Client: My target is bovine StAR-related lipid transfer protein 5 (STARD5): MDLATAAQVSEAVAEKMLQYRRDKSGWKICREGNGVSVSWRPSVEFPGNLYKGEGIVNGTPEQVWDCVKPLAGTLRAQWDENVNSFEIIESLTDTLLFSRTTTPSAVMKLISPRDFVDLILVRTYEDGTISSNAANVEHPSCPPNPAYVRGFNHPCGCFCEPLPGEPNKTSLVTFFQTDLSGYLPQSVVDSFFPRSMAGFYANLEKAVKKFFG

My starting antibody Fv is: VH: QVQLQESGPGLVRPSQTLSLTCTVSGYSISSGYSWSWVRQPPGRGLEWIGYIYYSGSTTYNPSLKSRVTMLRDTSKNQFSLRLSSVTAADTAVYYCARLEVTFRGTVYFDYWGQGSLVTVSS VL: DIQMTQSPSSLSASVGDRVTITCRASQDISSYLNWYQQKPGKAPKLLIYRASSLQSGVPSRFSGSGSGTDFTFTISSLQPEDIATYYCQQSWSTPYTFGQGTKVEIK

Folding the sequences together gives this model.
């Protein structure tokens, strides 16, 4: 996929992410605690849910971003228990790339390992917010691999936001709508995502302290 | 409803410049999508010429790039094609078309004009 | 540039017949291939996008399959209104290129 095509596709993903960030209605809280809130609504993209995570992370926006960024030099795979590997397949620009992410087994091996192939765009905003914007694409260098179930990310990512007057804290808003594929009980899927998102924030807090504290 | 309509001369002399305008109604060309030209020689297949992205940047088919210029007039909601140094090989039906690009990586031409035959003949 | 080769260049079939058209890309394009129908004197019309997805309002007798370099377009039961030329088009990279077309006629 050339730069011209990928730029248009990724811009469509980023616009969807902004729509999710701006839409305050229709969200139902399914988990709340320790300064983290997980909300959901039905996805319009597939028969599943769109999840929103909201939390304040103790760390500067730069420190938090280094832990979560889907870019070269990320710390993500060193601490995120849901990311076994993150591989850059092809970089079109410093902020527009194709990736393959693999996940470990989960829920006592009820969820076997998945891989995901995504087109990723990173945007910077005037207020210092940085967003990641990812969605499933196919890539000739990443055909289906029998060691994994190929998952499917619908528009997803995060907004890493400075807090005015609080330089050592960061607001992190995450959006997640993933088709895990395969034959999984819906109750397993519905319990997995809110728990994983809450665990993500807890593990991120520890990671920022470990790497920067 | 989005509609596209080609206009311009139906006859052009060799070595001259072919000029066509596409008038768009029902959607602002500066609000989204890519706005394309596609041509079809009589009895033959389709060839993509290029597009103008809604932000104003252009991408051209490399086979035509040295002879193609595309411009837009957002006040008239029009985009145009200029093809210089034409020969008989440039005789074709010229379509303007909207290029849809989705976050699923889907890229296709969803709305087309009726087409305008341009004959290059002395 | 990615070259798209269709086969056959033309075919003739009876109403109710199953019709199959193939398209081959000169390189791996994953599933980023579209199919268009063009009736005489008309602009092309999108039928199938991304190899196998049916455009809204398109009859279910039309289908597509394939990935990589080899793609198939099928009309499960040919109807009189399906007389047209059919084009594949890759959407993986610019320049977006079309196959040479397949003309479908009724016997």
């Amino acid at each position: 996929m050339d730069l011209a095509t990928a730029a248009q596709v990724s811009e469509a993903v980023a616009e969807k992410m902004l729509q999710y960030r701006r839409d305050k209605s229709g969200w139902k809280i399914c988990r709340e605690g320790n300064g983290v809130s997980v909300s959901w609504r039905p996805s319009v993209e597939f028969p599943g849910n769109l999840y929103k995570g909201e939390g304040i992370v103790n760390g500067t926006p730069e420190q938090v971003w280094d832990c979560v960024k889907p870019l070269a030099g990320t710390l993500r795979a060193q601490w995120d228990e849901n990311v076994n590997s993150f591989e850059i397949i092809e970089s079109l620009t410093d902020t527009l790339l194709f990736s393959r992410t693999t996940t470990p087994s989960a829920v006592m091996k009820l969820i076997s390992p998945r891989d995901f192939v995504d087109l990723i765009l990173v945007r910077t905003y005037e207020d210092g917010t940085i967003s990641s914007n990812a969605a499933n694409v196919e890539h000739p260098s990443c055909p289906p691999n029998p060691a994994y179930v190929r998952g499917f990310n619908h528009p997803c990512g995060c907004f890493c936001e400075p807090l005015p007057g609080e330089p050592n804290k960061t607001s992190l808003v995450t959006f997640f709508q993933t088709d895990l594929s395969g034959y999984l009980p819906q109750s397993v899927v519905d319990s997995f995502f809110p728990r994983s998102m809450a665990g993500f924030y807890a593990n991120l807090e520890k990671a920022v302290k470990k790497f920067f504290g | 409803q989005v509609q596209l309509q080609e206009s311009g001369p139906g006859l052009v002399r060799p070595s001259q410049t072919l000029s066509l305008t596409c008038t768009v109604s029902g959607y602002s060309i500066s609000s989204g999508y890519s706005w394309s030209w596609v041509r079809q020689p009589p009895g033959r297949g389709l060839e993509w010429i290029g597009y103008i992205y809604y932000s104003g940047s252009t991408t051209y088919n490399p086979s035509l790039k040295s002879r193609v210029t595309m411009l837009r007039d957002t006040s008239k909601n029009q985009f145009s094609l200029r093809l210089s140094s034409v020969t008989a090989a440039d005789t074709a039906v010229y379509y303007c078309a909207r290029l849809e690009v989705t976050f699923r990586g889907t890229v296709y031409f969803d709305y087309w004009g009726q087409g305008s035959l341009v004959t290059v003949s002395s | 540039d990615i070259q798209m080769t269709q086969s056959p260049s033309s075919l003739s079939a009876s109403v109710g017949d199953r019709v199959t058209i193939t398209c081959r890309a000169s390189q791996d394009i994953s599933s980023y291939l579209n199919w268009y129908q063009q009736k005489p004197g008309k602009a092309p019309k999108l039928l199938i996008y991304r190899a196998s997805s049916l455009q809204s309002g398109v009859p279910s007798r039309f289908s597509g399959s394939g990935s990589g370099t080899d793609f198939t377009f099928t009309i499960s039961s040919l109807q009189p209104e399906d007389i047209a030329t059919y084009y594949c088009q890759q959407s993986w990279s610019t320049p977006y290129t079309f196959g040479q077309g397949t003309k479908v006629e009724i016997k």

Where does it sit?

Consultant: Against the target's N-terminus and first helix, M1 to K16, and loops around E45, E138 and P155. H: and L: mark the binder's heavy and light chains, target residues have no prefix, and each chain is numbered sequentially. All structures and outcomes here are computed, not measured.

Client: The first mutant has F to L at position H:103, R to Y at L:50 and W to Y at L:92. Before I order it, does binding suffer?

Consultant: H:F103 touches A12, V13, K16, E45 and P155, L:R50 salt-bridges E138, and L:W92 covers M1, H139 and P140. The change is predicted to be essentially neutral. Leucine gives up E45, L:Y50 meets E138 without a salt bridge, and L:Y92 trades H139 for a hydrogen bond to M1's backbone. Gains and losses may cancel.

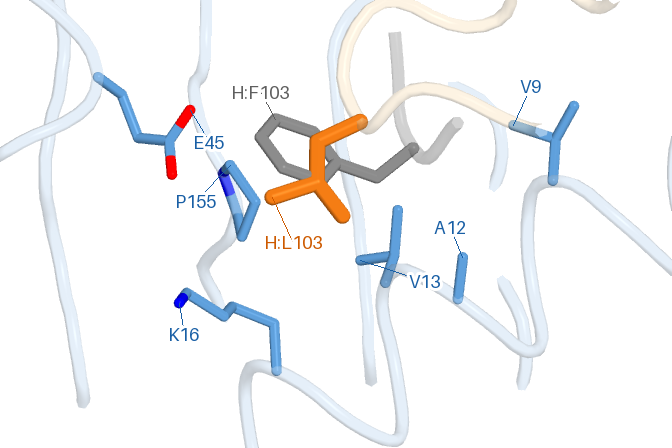
F to L at H:103 near A12, V13 and E45, with the old side chain gray, the new orange and the target blue. Only one of the repeated predictions is pictured each time, with dashes for its possible hydrogen bonds; only those that persist from model to model count as bonds in the text.

Client: Tell me plainly whether those H:103 and L:92 swaps help or harm alongside Y to W at position L:96.

Consultant: L:Y96 hydrogen-bonds to T5. This mutant harms predicted binding badly. Tryptophan keeps that bond, but the pose shifts and H:Y51 loses its bond to Q8, suggesting the ring is too bulky.

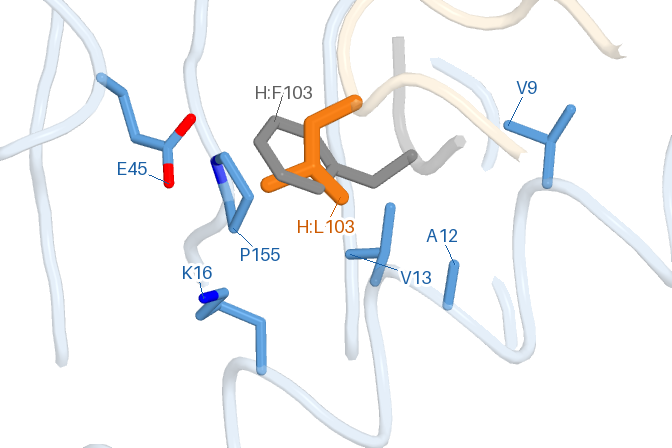
F to L at H:103, beside V13, K16 and P155.

Client: Is the binder improved by V to I at position H:101 with W to Y at L:92?

Consultant: H:V101 rests on Q8 and V9. It appears not; predicted binding worsens. Isoleucine touches the same residues and L:Y92 again bonds to M1, so the contacts don't explain it.

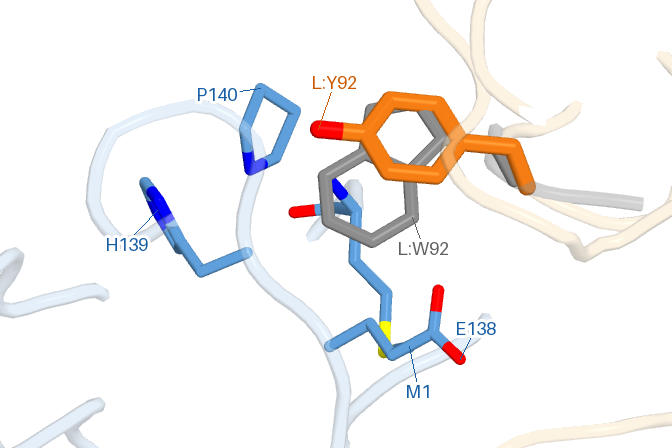
W to Y at L:92, beside M1, H139 and P140.

Client: Do Y to I at position L:32 and W to M at L:92 tighten or loosen the modelled complex?

Consultant: L:Y32 shares M1 with L:W92, lies against E138 and hydrogen-bonds to its backbone. The modelled complex loosens greatly, and the binder has no reliable placement. Removing both aromatics probably dismantles an anchor, though neither swap can be blamed alone.

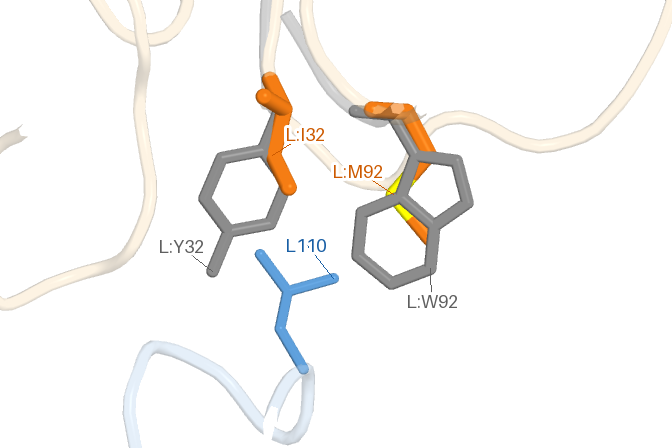
Y to I at L:32 and W to M at L:92 near target L110, with the old binder overlaid on the new pose.

Client: How's binding affected by T to V at position H:106, plus F to L at H:103 and W to Y at L:92?

Consultant: H:T106 has no lasting target contact. Predicted binding hardly changes. Valine finds no partner either, while H:L103 and L:Y92 repeat their earlier contacts.

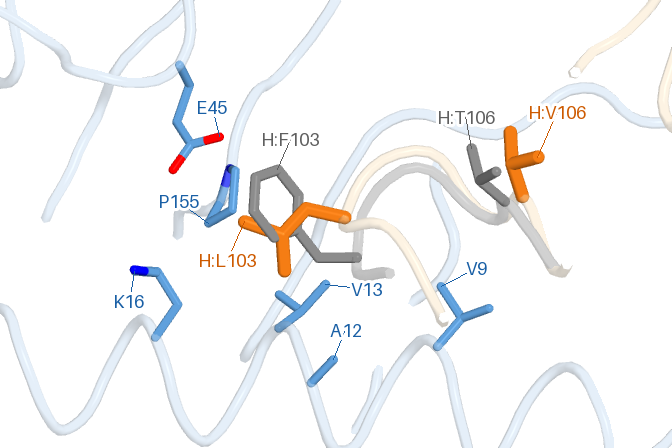
F to L at H:103 and T to V at H:106, with V9, A12 and V13.

Client: Before I order just F to L at position H:103 and W to Y at L:92, do they hurt?

Consultant: They replace the rings against V13 and P140, respectively. No, they're predicted to help, and this becomes the parent sequence. Leucine keeps A12, V13, K16 and P155, L:Y92 bonds to M1's backbone, and L:Y96 gains a bond to Q8. The added bonds may explain it. By comparison, the earlier L:50 and H:106 swaps each seem to erase this gain, and L:W96 accounts for its mutant's large loss.

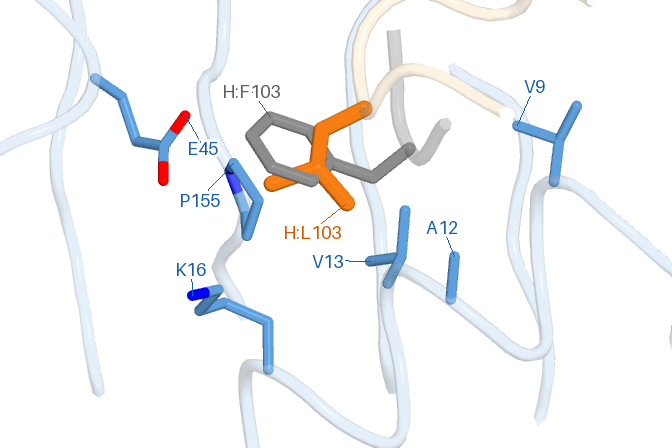
F to L at H:103, among A12, V13, K16 and P155.

Client: Does L to F at position H:103 with V to I at H:107 help or harm?

Consultant: H:L103 sits on that mostly nonpolar patch, and H:V107 grazes T5. It harms predicted binding. Phenylalanine regains E45 and isoleucine presses on T5 and V9, but the L:Y96 bond to Q8 disappears. Extra bulk may crowd the helix.

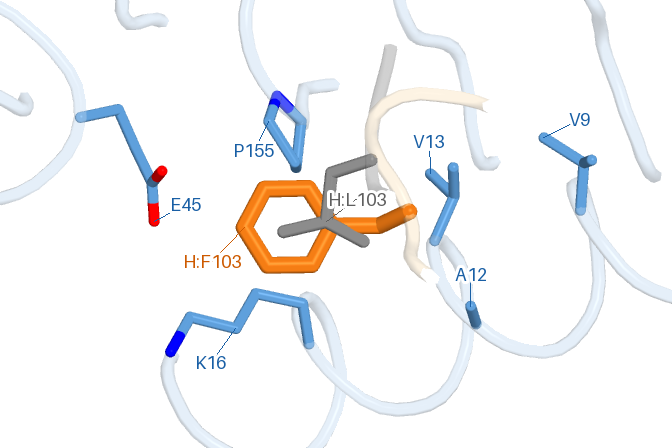
L to F at H:103, near V13, K16 and E45.

Client: Is the parent improved by R to Y at position H:104 and G to A at H:105?

Consultant: H:R104, initially paired with E45, now leans on F152, and H:G105 brushes M1, V9 and V137. Apparently not; the prediction barely moves. Tyrosine touches A135, F152, H154 and P155 and hydrogen-bonds to H154, while alanine meets V9. Losing the L:Y96 bond to Q8 may offset that.

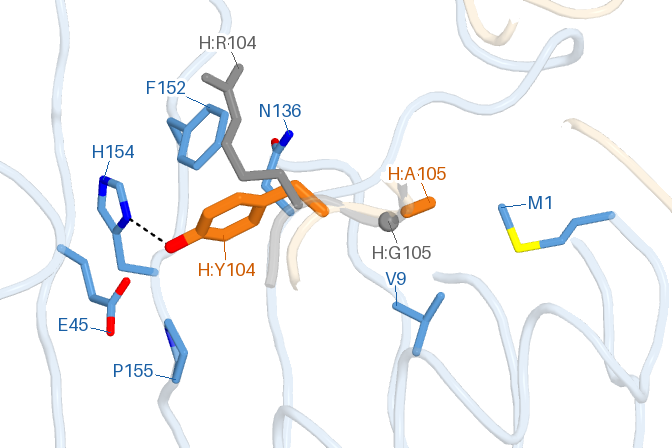
R to Y at H:104 and G to A at H:105, with V9, F152 and H154.

Client: Do L to F at position H:103 and S to T at L:91 tighten or loosen things?

Consultant: H:L103 covers the V13 patch, and L:S91 only skims T5. They loosen the modelled complex. Threonine adds no contact, phenylalanine reaches E45, and L:Y96 loses Q8. Both mutants restoring phenylalanine fare worse, which suggests leucine fits better.

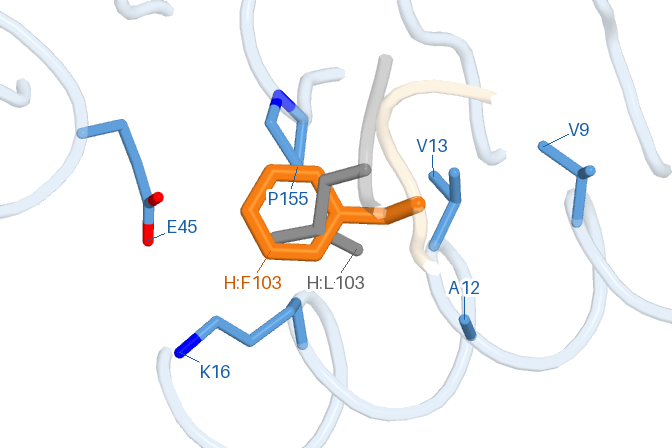
L to F at H:103, beside A12, E45 and P155.

Client: How's binding affected by R to Y at position H:104 with S to N at L:31?

Consultant: H:R104 touches F152, and L:S31 hydrogen-bonds to E138 through backbone and side chain. In the prediction, it isn't, really. Tyrosine repeats its contacts and adds N136, but asparagine merely rests on E138. The bonds from L:S93 to D2 and L:Y96 to Q8 also go, so this looks like another trade.

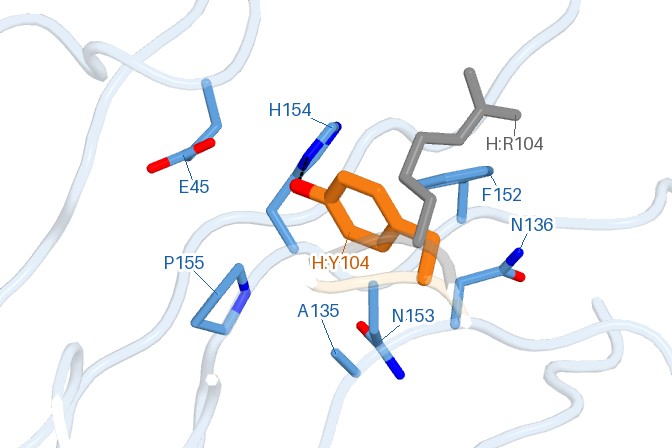
R to Y at H:104, near N136, F152 and H154.

Client: Before I order S to R at position H:55, T to K at H:102 and R to Y at H:104, do they hurt?

Consultant: H:S55 has no steady partner, H:T102 grazes V9, and H:R104 touches F152. No, predicted binding improves, making this the parent sequence. H:R55 salt-bridges E11, H:Y53 also bonds to E11, and H:Y104 spreads over the H154 patch, while lysine only grazes V9. These gains seem to outweigh lost contacts from H:Y51 and L:Y96 to Q8 and from H:L103 to K16.

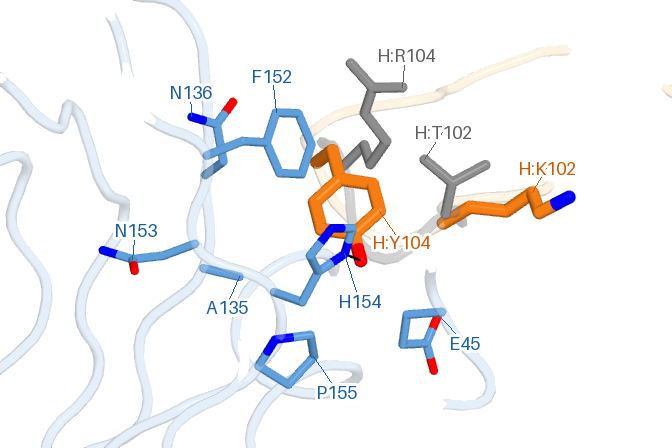
R to Y at H:104 and T to K at H:102, with A135, F152 and H154.

Client: Plainly, do R to S at position H:55, K to T at H:102 and T to V at H:106 help or harm?

Consultant: H:R55 holds E11, H:K102 skims V9, and H:T106 has no stable contact. They harm predicted binding slightly. Packing on Q8 and K16 returns, but H:55 and H:Y53 both release E11, a plausible cost. Valine still contacts nothing steadily.

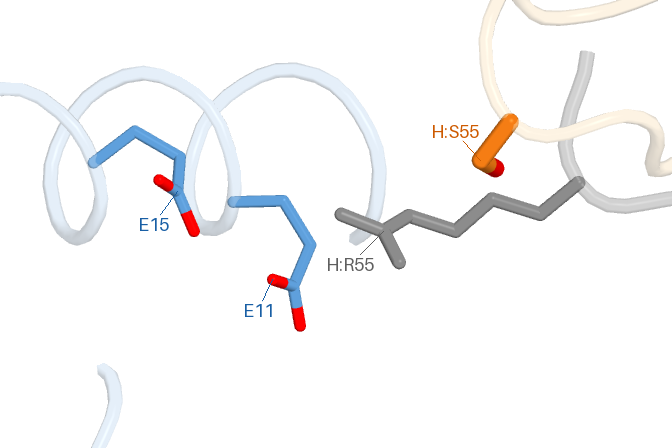
R to S at H:55, near E11 and E15.

Client: Is the parent improved by those same H:55 and H:102 reversions with E to Y at position H:100?

Consultant: H:E100 has no lasting target contact. It appears so, with a slight predicted gain, and this becomes the parent sequence. H:T102 brushes V9 and A12 and H:L103 regains K16, though the salt bridges to E11 and E138 go. Comparison with the previous mutant points to adding H:Y100 or keeping H:T106. Neither touches the target steadily, so the contacts leave the reason open.

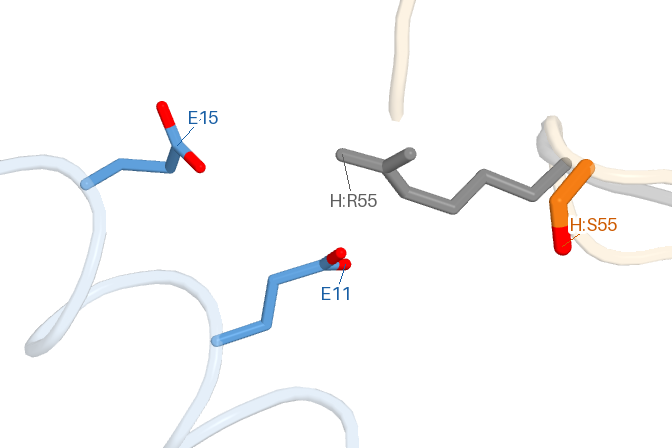
R to S at H:55, with E11 and E15 alongside.

Client: Does Q to E at position L:55 tighten or loosen the complex?

Consultant: L:Q55 has no regular partner on the target. Neither; the modelled complex is about unchanged, and the parent stays. Glutamate is probably too distant to matter.

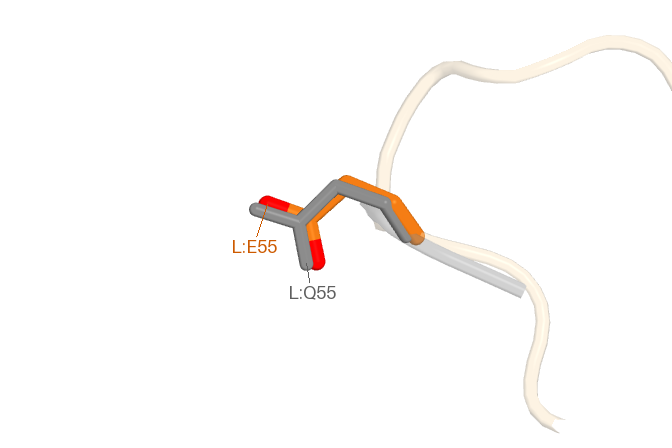
Q to E at L:55, with no target residue close enough to draw.

Client: Which design is best overall?

Consultant: The one carrying H:Y100, H:L103, H:Y104 and L:Y92. It has a confidently modelled interface and is predicted to bind far better than the start: VH: QVQLQESGPGLVRPSQTLSLTCTVSGYSISSGYSWSWVRQPPGRGLEWIGYIYYSGSTTYNPSLKSRVTMLRDTSKNQFSLRLSSVTAADTAVYYCARLYVTLYGTVYFDYWGQGSLVTVSS VL: DIQMTQSPSSLSASVGDRVTITCRASQDISSYLNWYQQKPGKAPKLLIYRASSLQSGVPSRFSGSGSGTDFTFTISSLQPEDIATYYCQQSYSTPYTFGQGTKVEIK

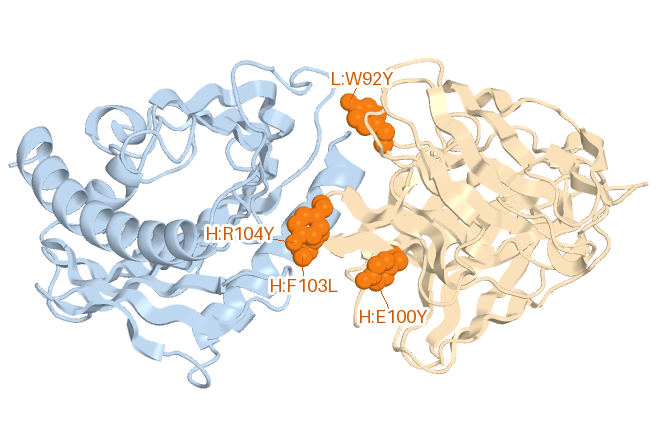
The final complex, with the target pale blue, the binder pale orange and changed side chains as orange spheres.

Client: So what does this target want?

Consultant: Along the helix, the predictions favor modest aliphatic side chains, H:V101 on Q8 and V9 and H:L103 on A12 and V13. Hydrogen bonds surround them: H:S34 and H:Y51 to Q8, H:Y53 and H:Y54 to E11, and L:Y96 to T5.

At the loops, they favor tyrosines that both pack and hydrogen-bond: L:Y32 at E138, L:Y92 at M1 and H:Y104 at H154, although none is tested alone. Small hydroxyl residues, L:S31 and L:T94, hold E138 and D2, and salt bridges appear dispensable. The predictions argue against extra bulk along the helix, especially tryptophan at L:96, and against removing the L:32 and L:92 aromatics together.